The target is a DsrE family protein from Ferroglobus. Its site is a largely nonpolar surface formed by helices, neighboring strands and short loops, and it is approached here by an 88-residue helical minibinder.

Target sequence: MAEKKLVFVLSKGLNYPDIARTTLMLAALSANLGIKTTVFCFQDGVEIMVKGALDKEEVKPGVPTIRQRLNEAIEAGVKIYVCSQTLVVRKIKEEDIIDEVEVAGAATFIYLALEADKVICIG

Starting binder sequence: SPSFSKLSPKEQEKAVEEAVEYIMKNYEEEMDLMVAFIEKAGEEEAYEILKIFAGMFGIEEKMAEMIAERLLEKLAKRLAAKLAAKSS

Modelled complex:
């Protein structure tokens, strides 16, 4: 049987936290269902992968945080990439990105998109 | 530099064309992969991927949309020519 593959695009972060949480939650669910799951981050989605960035997240009672959803996705085995072009444009050093994610460029993203059964963009 | 949305329509078209030419020249591998993507998934999905690609450069959403539209036009023509050559 062919293995199912999904790529989730994460372009929102603290500016649209509902979108960021939903993307990470669905990616975690996908991985937990046995789907080979990738999250590819660009723009504001890269910024939430900077060490300490999620310390700024507003905590609302009863609402899961982006940090919680990110940890769930990592634990589920979701492969997470951050866009190298975004790092350059926003002057973010690779050393300031959390260890759980990998830096990758546009060619990697398009290869992943080409192999995937679907590319999912929320919001 | 002035924001893209504040440029005149003619200036916007020029900026988009320059960016498209730059991308086509400097990101040939990515554009070749996008031609394969258009063939597999169609133009609608390819437009969304191209918009994401253009957004990687940290530009305004309107500019990224216009760049993606122009790239899609060029790459769809490239795909059509490639398919016509194979069937002849």
């Amino acid at each position: 049987m062919a293995e199912k593959k999904l790529v989730f695009v994460l372009s929102k972060g603290l500016n649209y936290p509902d979108i960021a949480r939903t993307t990470l939650m669905l990616a975690a669910l996908s991985a937990n269902l046995g789907i080979k799951t990738t999250v590819f981050c660009f723009q504001d989605g890269v910024e939430i992968m900077v060490k300490g960035a999620l310390d700024k997240e507003e905590v609302k009672p009863g609402v899961p945080t982006i940090r919680q959803r990110l940890n769930e996705a990592i634990e589920a085995g979701v492969k997470i990439y951050v866009c190298s072009q975004t790092l350059v444009v926003r002057k973010i050093k690779e050393e300031d990105i959390i260890d759980e994610v990998e830096v990758a460029g546009a060619a990697t993203f398009i290869y992943l998109a080409l192999e995937a059964d679907k590319v999912i963009c929320i919001g | 530099s002035p924001s893209f949305s504040k440029l005149s329509p003619k200036e916007q078209e020029k900026a988009v064309e320059e960016a498209v030419e730059y991308i086509m020249k400097n990101y040939e591998e990515e554009m070749d992969l996008m031609v394969a993507f258009i063939e597999k998934a169609g133009e609608e999905e390819a437009y969304e991927i191209l918009k994401i690609f253009a957004g990687m450069f940290g530009i305004e959403e309107k500019m990224a949309e216009m760049i993606a539209e122009r790239l899609l036009e060029k790459l769809a023509k490239r795909l059509a020519a490639k398919l016509a050559a194979k069937s002849s």

The binder's second helix lies along the target stretch from Ala106 to Ala116, while its third helix reaches target Val9, Phe42, Cys83 and Phe109. All structures and binding effects described here are computed, not measured. Each mutant makes one change to the baseline, the best design up to that point.

The first mutant is E30R, in the binder's second helix, where Glu30 rests against target Ala106, Ala107 and Ile110. It is predicted to bind more weakly than the starting design. The complex cannot be modelled reliably, so the cause is uncertain, though a longer side chain of opposite charge may be hard to accommodate here.

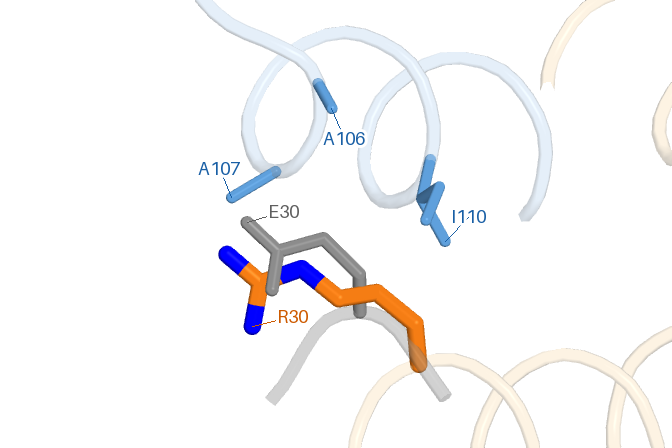
E30R beside target Ala106, Ala107 and Ile110, with the old side chain in gray, the new one in orange and target residues in blue. Throughout, dashed lines are the polar contacts of just the one model drawn; the text follows the consensus of the predictions, so the two can differ.

L33F changes binder Leu33, a turn further along, which touches target Ile110 and Tyr111. The result is a predicted loss. No dependable placement of the binder emerges, and one possibility is that a rigid ring fits poorly where the branched leucine sits.

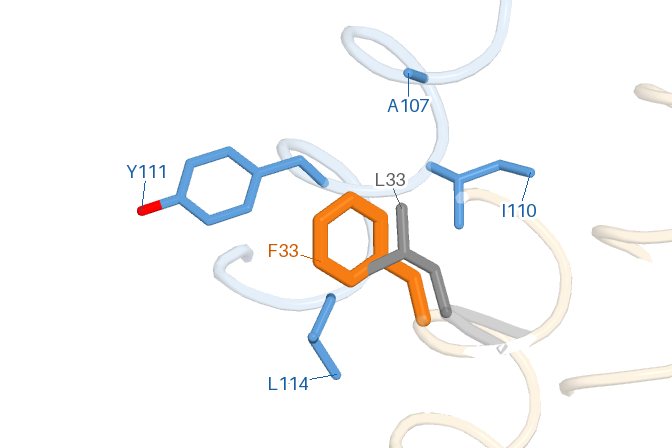
L33F with target Ala107, Ile110, Tyr111 and Leu114.

F37Y adds a hydroxyl to binder Phe37, whose ring lies against target Ala113 and Leu114. This brings a large predicted gain, and the mutant becomes the baseline. Tyr37 keeps both partners, while binder Leu33 now reaches target Leu114 and binder Lys40 adds a hydrogen bond to the target's Ala113 backbone. The hydroxyl has no evident partner on the target, so the benefit may come from a subtle reseating of the helix.

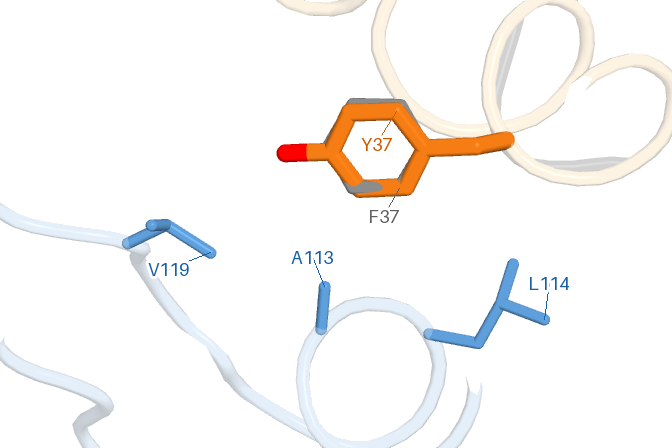
F37Y with target Ala113, Leu114 and Val119.

With Tyr37 in place, A36E puts an acid at binder Ala36, which contacts target Leu114. Predicted binding is essentially unchanged, and the baseline keeps its alanine. Glu36 still touches Leu114, probably with its charged end free to point toward solvent.

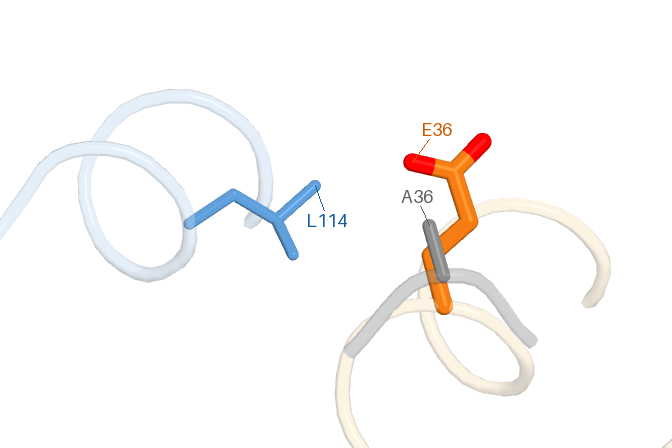
A36E with target Leu114.

E30A shortens the binder glutamate that meets target Ala106, Ala107 and Ile110. A predicted loss follows. Ala30 no longer reaches Ala106, binder Leu33 leaves target Ala107, and binder Lys40 loses both its contact with Leu114 and its bond to the Ala113 backbone. The third helix picks up contacts with target Phe40, Ile110 and Ala113, which suggests that the binder shifts at the expense of its second helix.

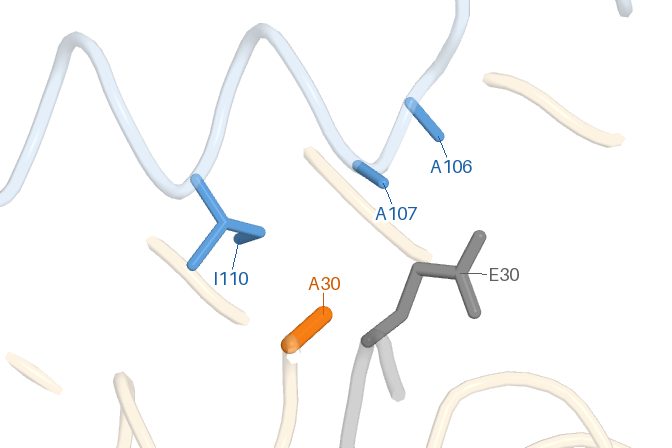
E30A with target Ala106, Ala107 and Ile110.

L33F is next made on the Tyr37 baseline, where binder Leu33 sits among target Ala107, Ile110, Tyr111 and Leu114. The mutant is predicted to bind much more weakly. Again the binding arrangement is too uncertain to interpret, but a loss in both backgrounds is consistent with a space poorly shaped for phenylalanine.

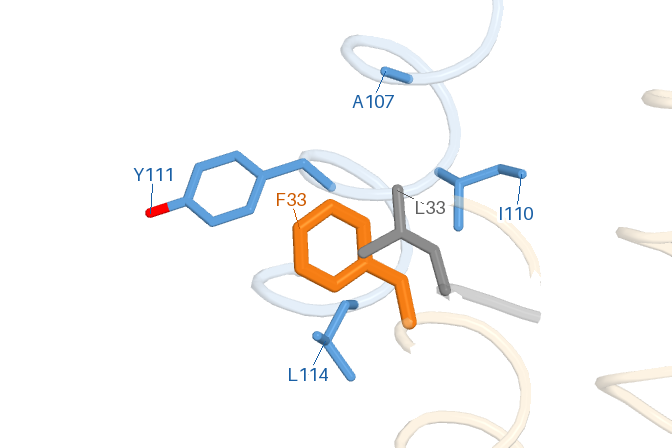
L33F on the Tyr37 baseline, with target Ala107, Ile110, Tyr111 and Leu114.

E29Y alters binder Glu29, which only grazes target Ala107 and Tyr111. The predicted loss is large. Tyr29 makes fuller contact with Ala107, so the contacts do not explain the result, and touching more of the target is evidently not enough.

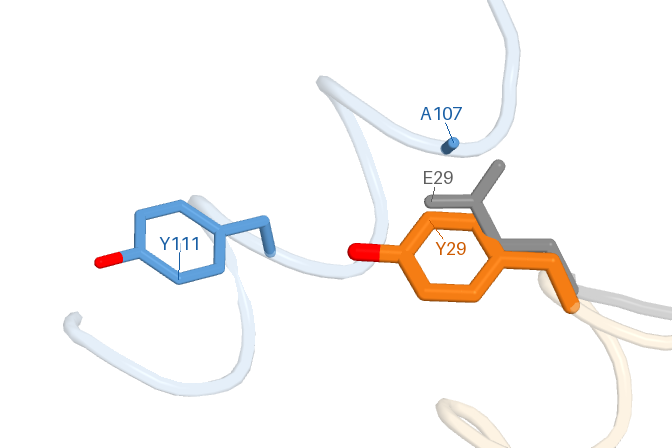
E29Y with target Ala107 and Tyr111.

In the third helix, I49V removes one carbon from binder Ile49, which lies against target Phe109 and Val119. Binding is predicted to weaken. Val49 loses Val119 and only brushes Phe109, so isoleucine's extra reach probably lets it span these nonpolar side chains.

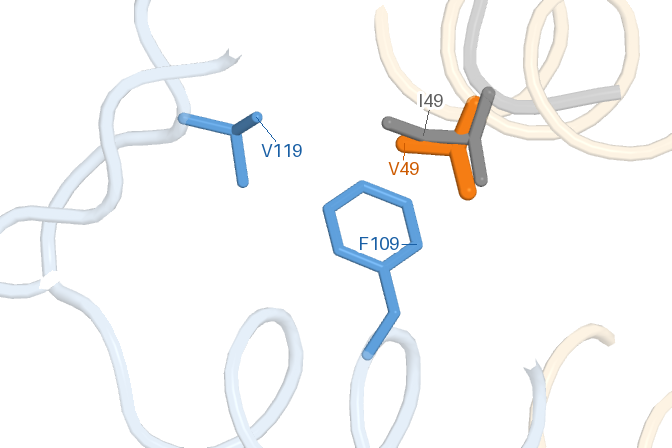
I49V with target Phe109 and Val119.

I52A trims binder Ile52, which contacts target Val9 and Phe42, to a methyl group. This mutant shows a large predicted loss. Ala52 still meets Phe42 but falls short of Val9, likely leaving a gap over a hydrophobic patch.

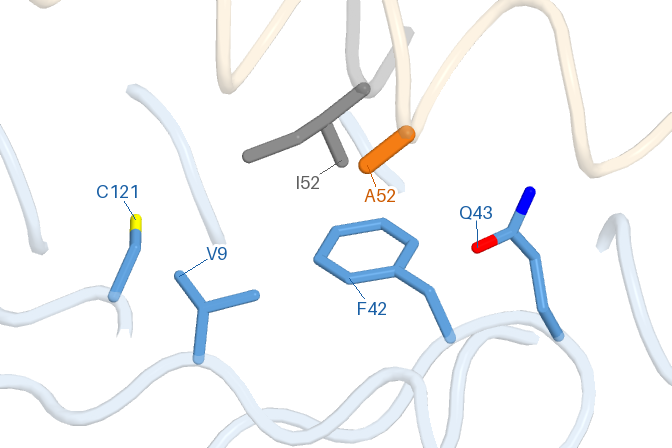
I52A with target Val9, Phe42, Gln43 and Cys121.

E30L places a nonpolar side chain where binder Glu30 touches target Ala106, Ala107 and Ile110. Much weaker binding is predicted. Leu30 retains only Ala106. Elsewhere, binder Leu33 loses target Leu114, binder Phe53 loses target Ala106, and the backbone of binder Gly55 no longer bonds to target Gln43. Leucine seems to unsettle both helices despite its nonpolar neighbors, although the contacts do not show why glutamate does better than arginine, alanine and leucine alike.

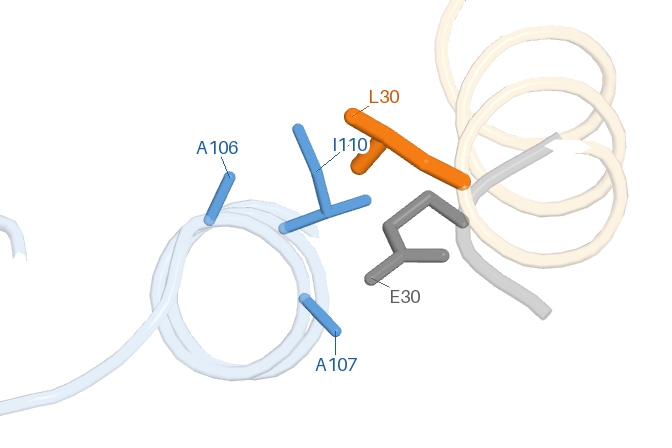
E30L with target Ala106, Ala107 and Ile110.

M56W replaces binder Met56, which sits among target Phe42, Cys83, Gln85 and Ala106. It comes out as a predicted loss. Trp56 keeps the same partners, but the hydrogen bond from the binder's Gly55 backbone to target Gln43 disappears. The bulky double ring may displace the adjacent backbone without reaching anything new.

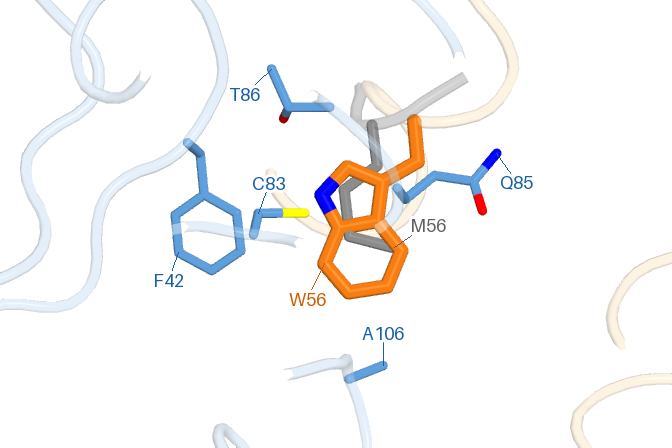
M56W with target Phe42, Cys83, Gln85, Thr86 and Ala106.

I52K swaps the binder isoleucine over target Val9 and Phe42 for lysine. Predicted binding falls sharply. There is no trustworthy model of this complex, but burying a charge against those residues would be costly. Together with I52A, this suggests that the position needs both bulk and nonpolar character.

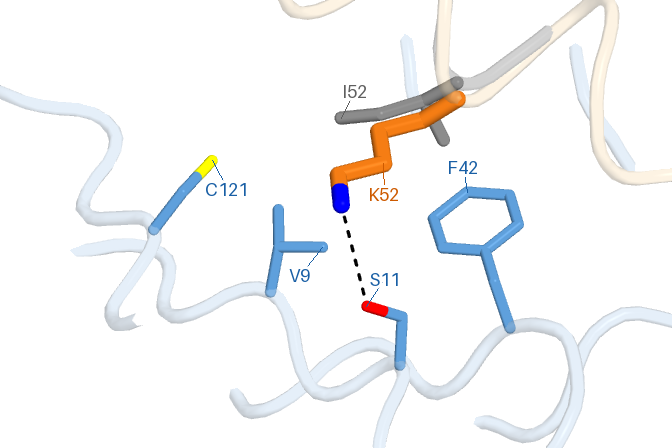
I52K with target Val9, Ser11, Phe42 and Cys121.

K40I changes binder Lys40, which leans on target Leu114 and hydrogen bonds to the backbone of Ala113, Leu114 and Ala116. The outcome is a large predicted loss. The binder's position is left unresolved, but isoleucine has no side-chain donor and could not replace lysine's bonds to the carbonyls at the end of this target helix.

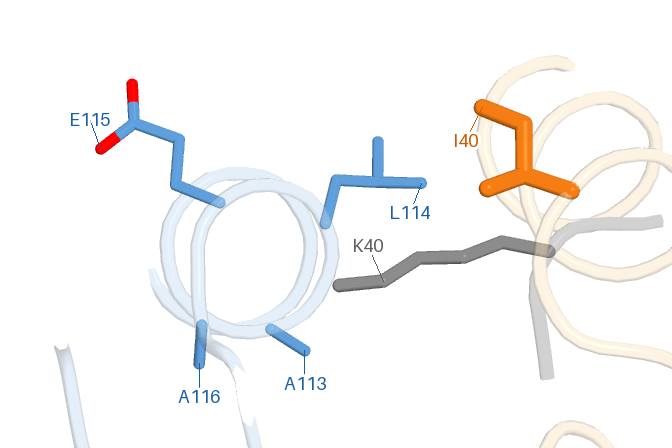
K40I with target Ala113, Leu114, Glu115 and Ala116.

K40Y puts tyrosine in place of the same binder lysine, with its Leu114 contact and its bonds to the target backbone. It too is predicted to bind far more weakly, and it yields no reliable arrangement. A neutral hydroxyl on a stiff ring is probably a poor substitute for a flexible, charged amine that can serve several carbonyls at once.

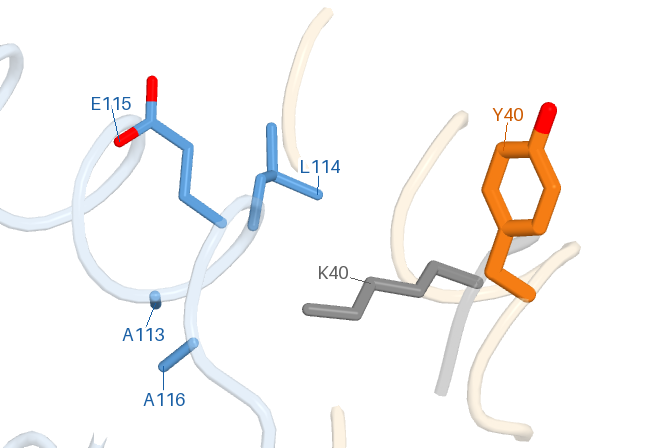
K40Y with target Ala113, Leu114, Glu115 and Ala116.

L33M exchanges binder Leu33, in contact with target Ala107, Ile110, Tyr111 and Leu114, for an unbranched residue of similar size. The change gives a large predicted loss. Met33 misses Leu114, and binder Lys40 loses both Leu114 packing and its bond to Ala113. New contacts from binder Phe53 to target Ile110 and from binder Phe57 to target Gln85 do not compensate. Since phenylalanine also fares poorly, leucine's particular shape appears to matter more than hydrophobicity alone.

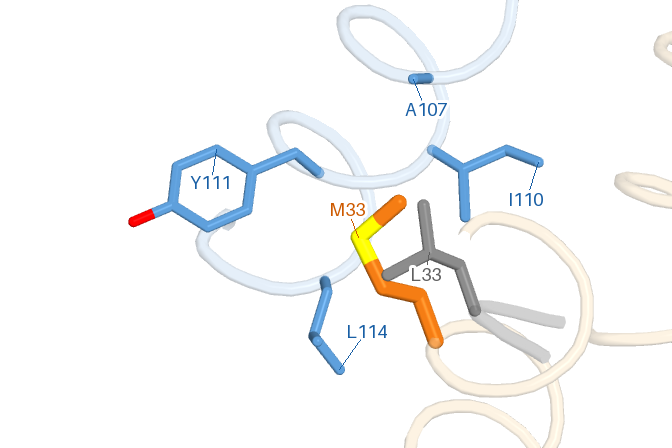
L33M with target Ala107, Ile110, Tyr111 and Leu114.

M56F puts a phenyl ring at binder Met56, whose target neighbors are Phe42, Cys83, Gln85 and Ala106. The mutant is predicted to bind much more tightly and becomes the baseline. Phe56 keeps Phe42, Cys83 and Ala106, adds target Phe40 and Phe109, and hydrogen bonds through its backbone to target Thr86, including that residue's backbone. Binder Phe57 takes over the Gln85 contact, while binder Lys40 gives up its bond to Ala113. A single ring likely fills this aromatic pocket better than methionine does, without tryptophan's excess bulk.

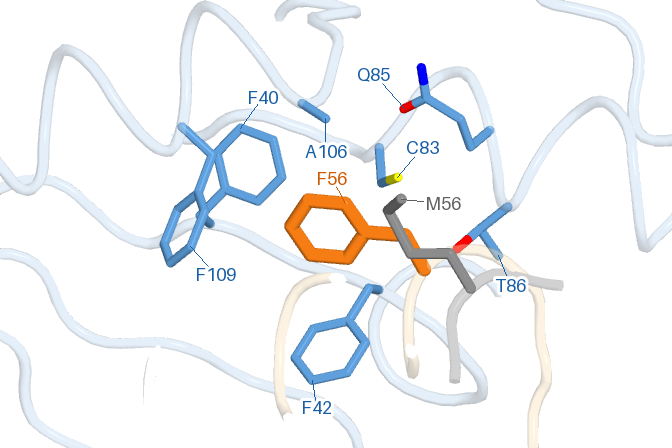
M56F with target Phe40, Phe42, Cys83, Gln85, Thr86, Ala106 and Phe109.

The best design overall carries F37Y and M56F. Its interface is modelled with confidence, and it shows a large predicted gain over the start.

Final binder sequence: SPSFSKLSPKEQEKAVEEAVEYIMKNYEEEMDLMVAYIEKAGEEEAYEILKIFAGFFGIEEKMAEMIAERLLEKLAKRLAAKLAAKSS

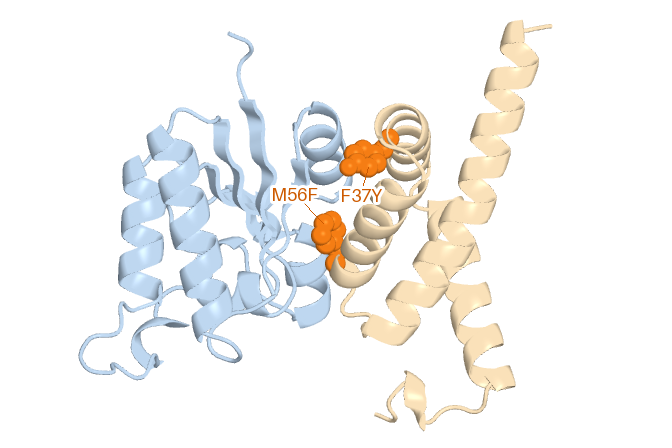
The whole final complex, with the target in pale blue, the binder in pale orange and the side chains that differ from the start as orange spheres.

For this target, the predictions favor closely fitted nonpolar side chains, with hydrogen bonds to the target backbone at the margins. On the binder's second helix, that means leucine at 33 against target Ile110 and Leu114, tyrosine at 37 over Ala113 and Leu114, and lysine at 40 bonding to the backbone of Leu114 and Ala116. Glutamate is preferred at 29 and 30 among the residues tried, while position 36 accepts alanine or glutamate.

On the third helix, they favor isoleucine at 49 for target Phe109 and Val119, isoleucine at 52 for Val9 and Phe42, and phenylalanine at 56 in the pocket lined by Phe40, Phe42 and Phe109. The salt bridge from binder Glu45 to target Lys118 and the bond from binder Gly55 to target Gln43 appear in both the starting and final models, though neither binder position is varied. The changes to avoid, by these predictions, are shortening either isoleucine, placing a charge at 52, removing the amine at 40, reshaping Leu33 and enlarging position 56 to tryptophan.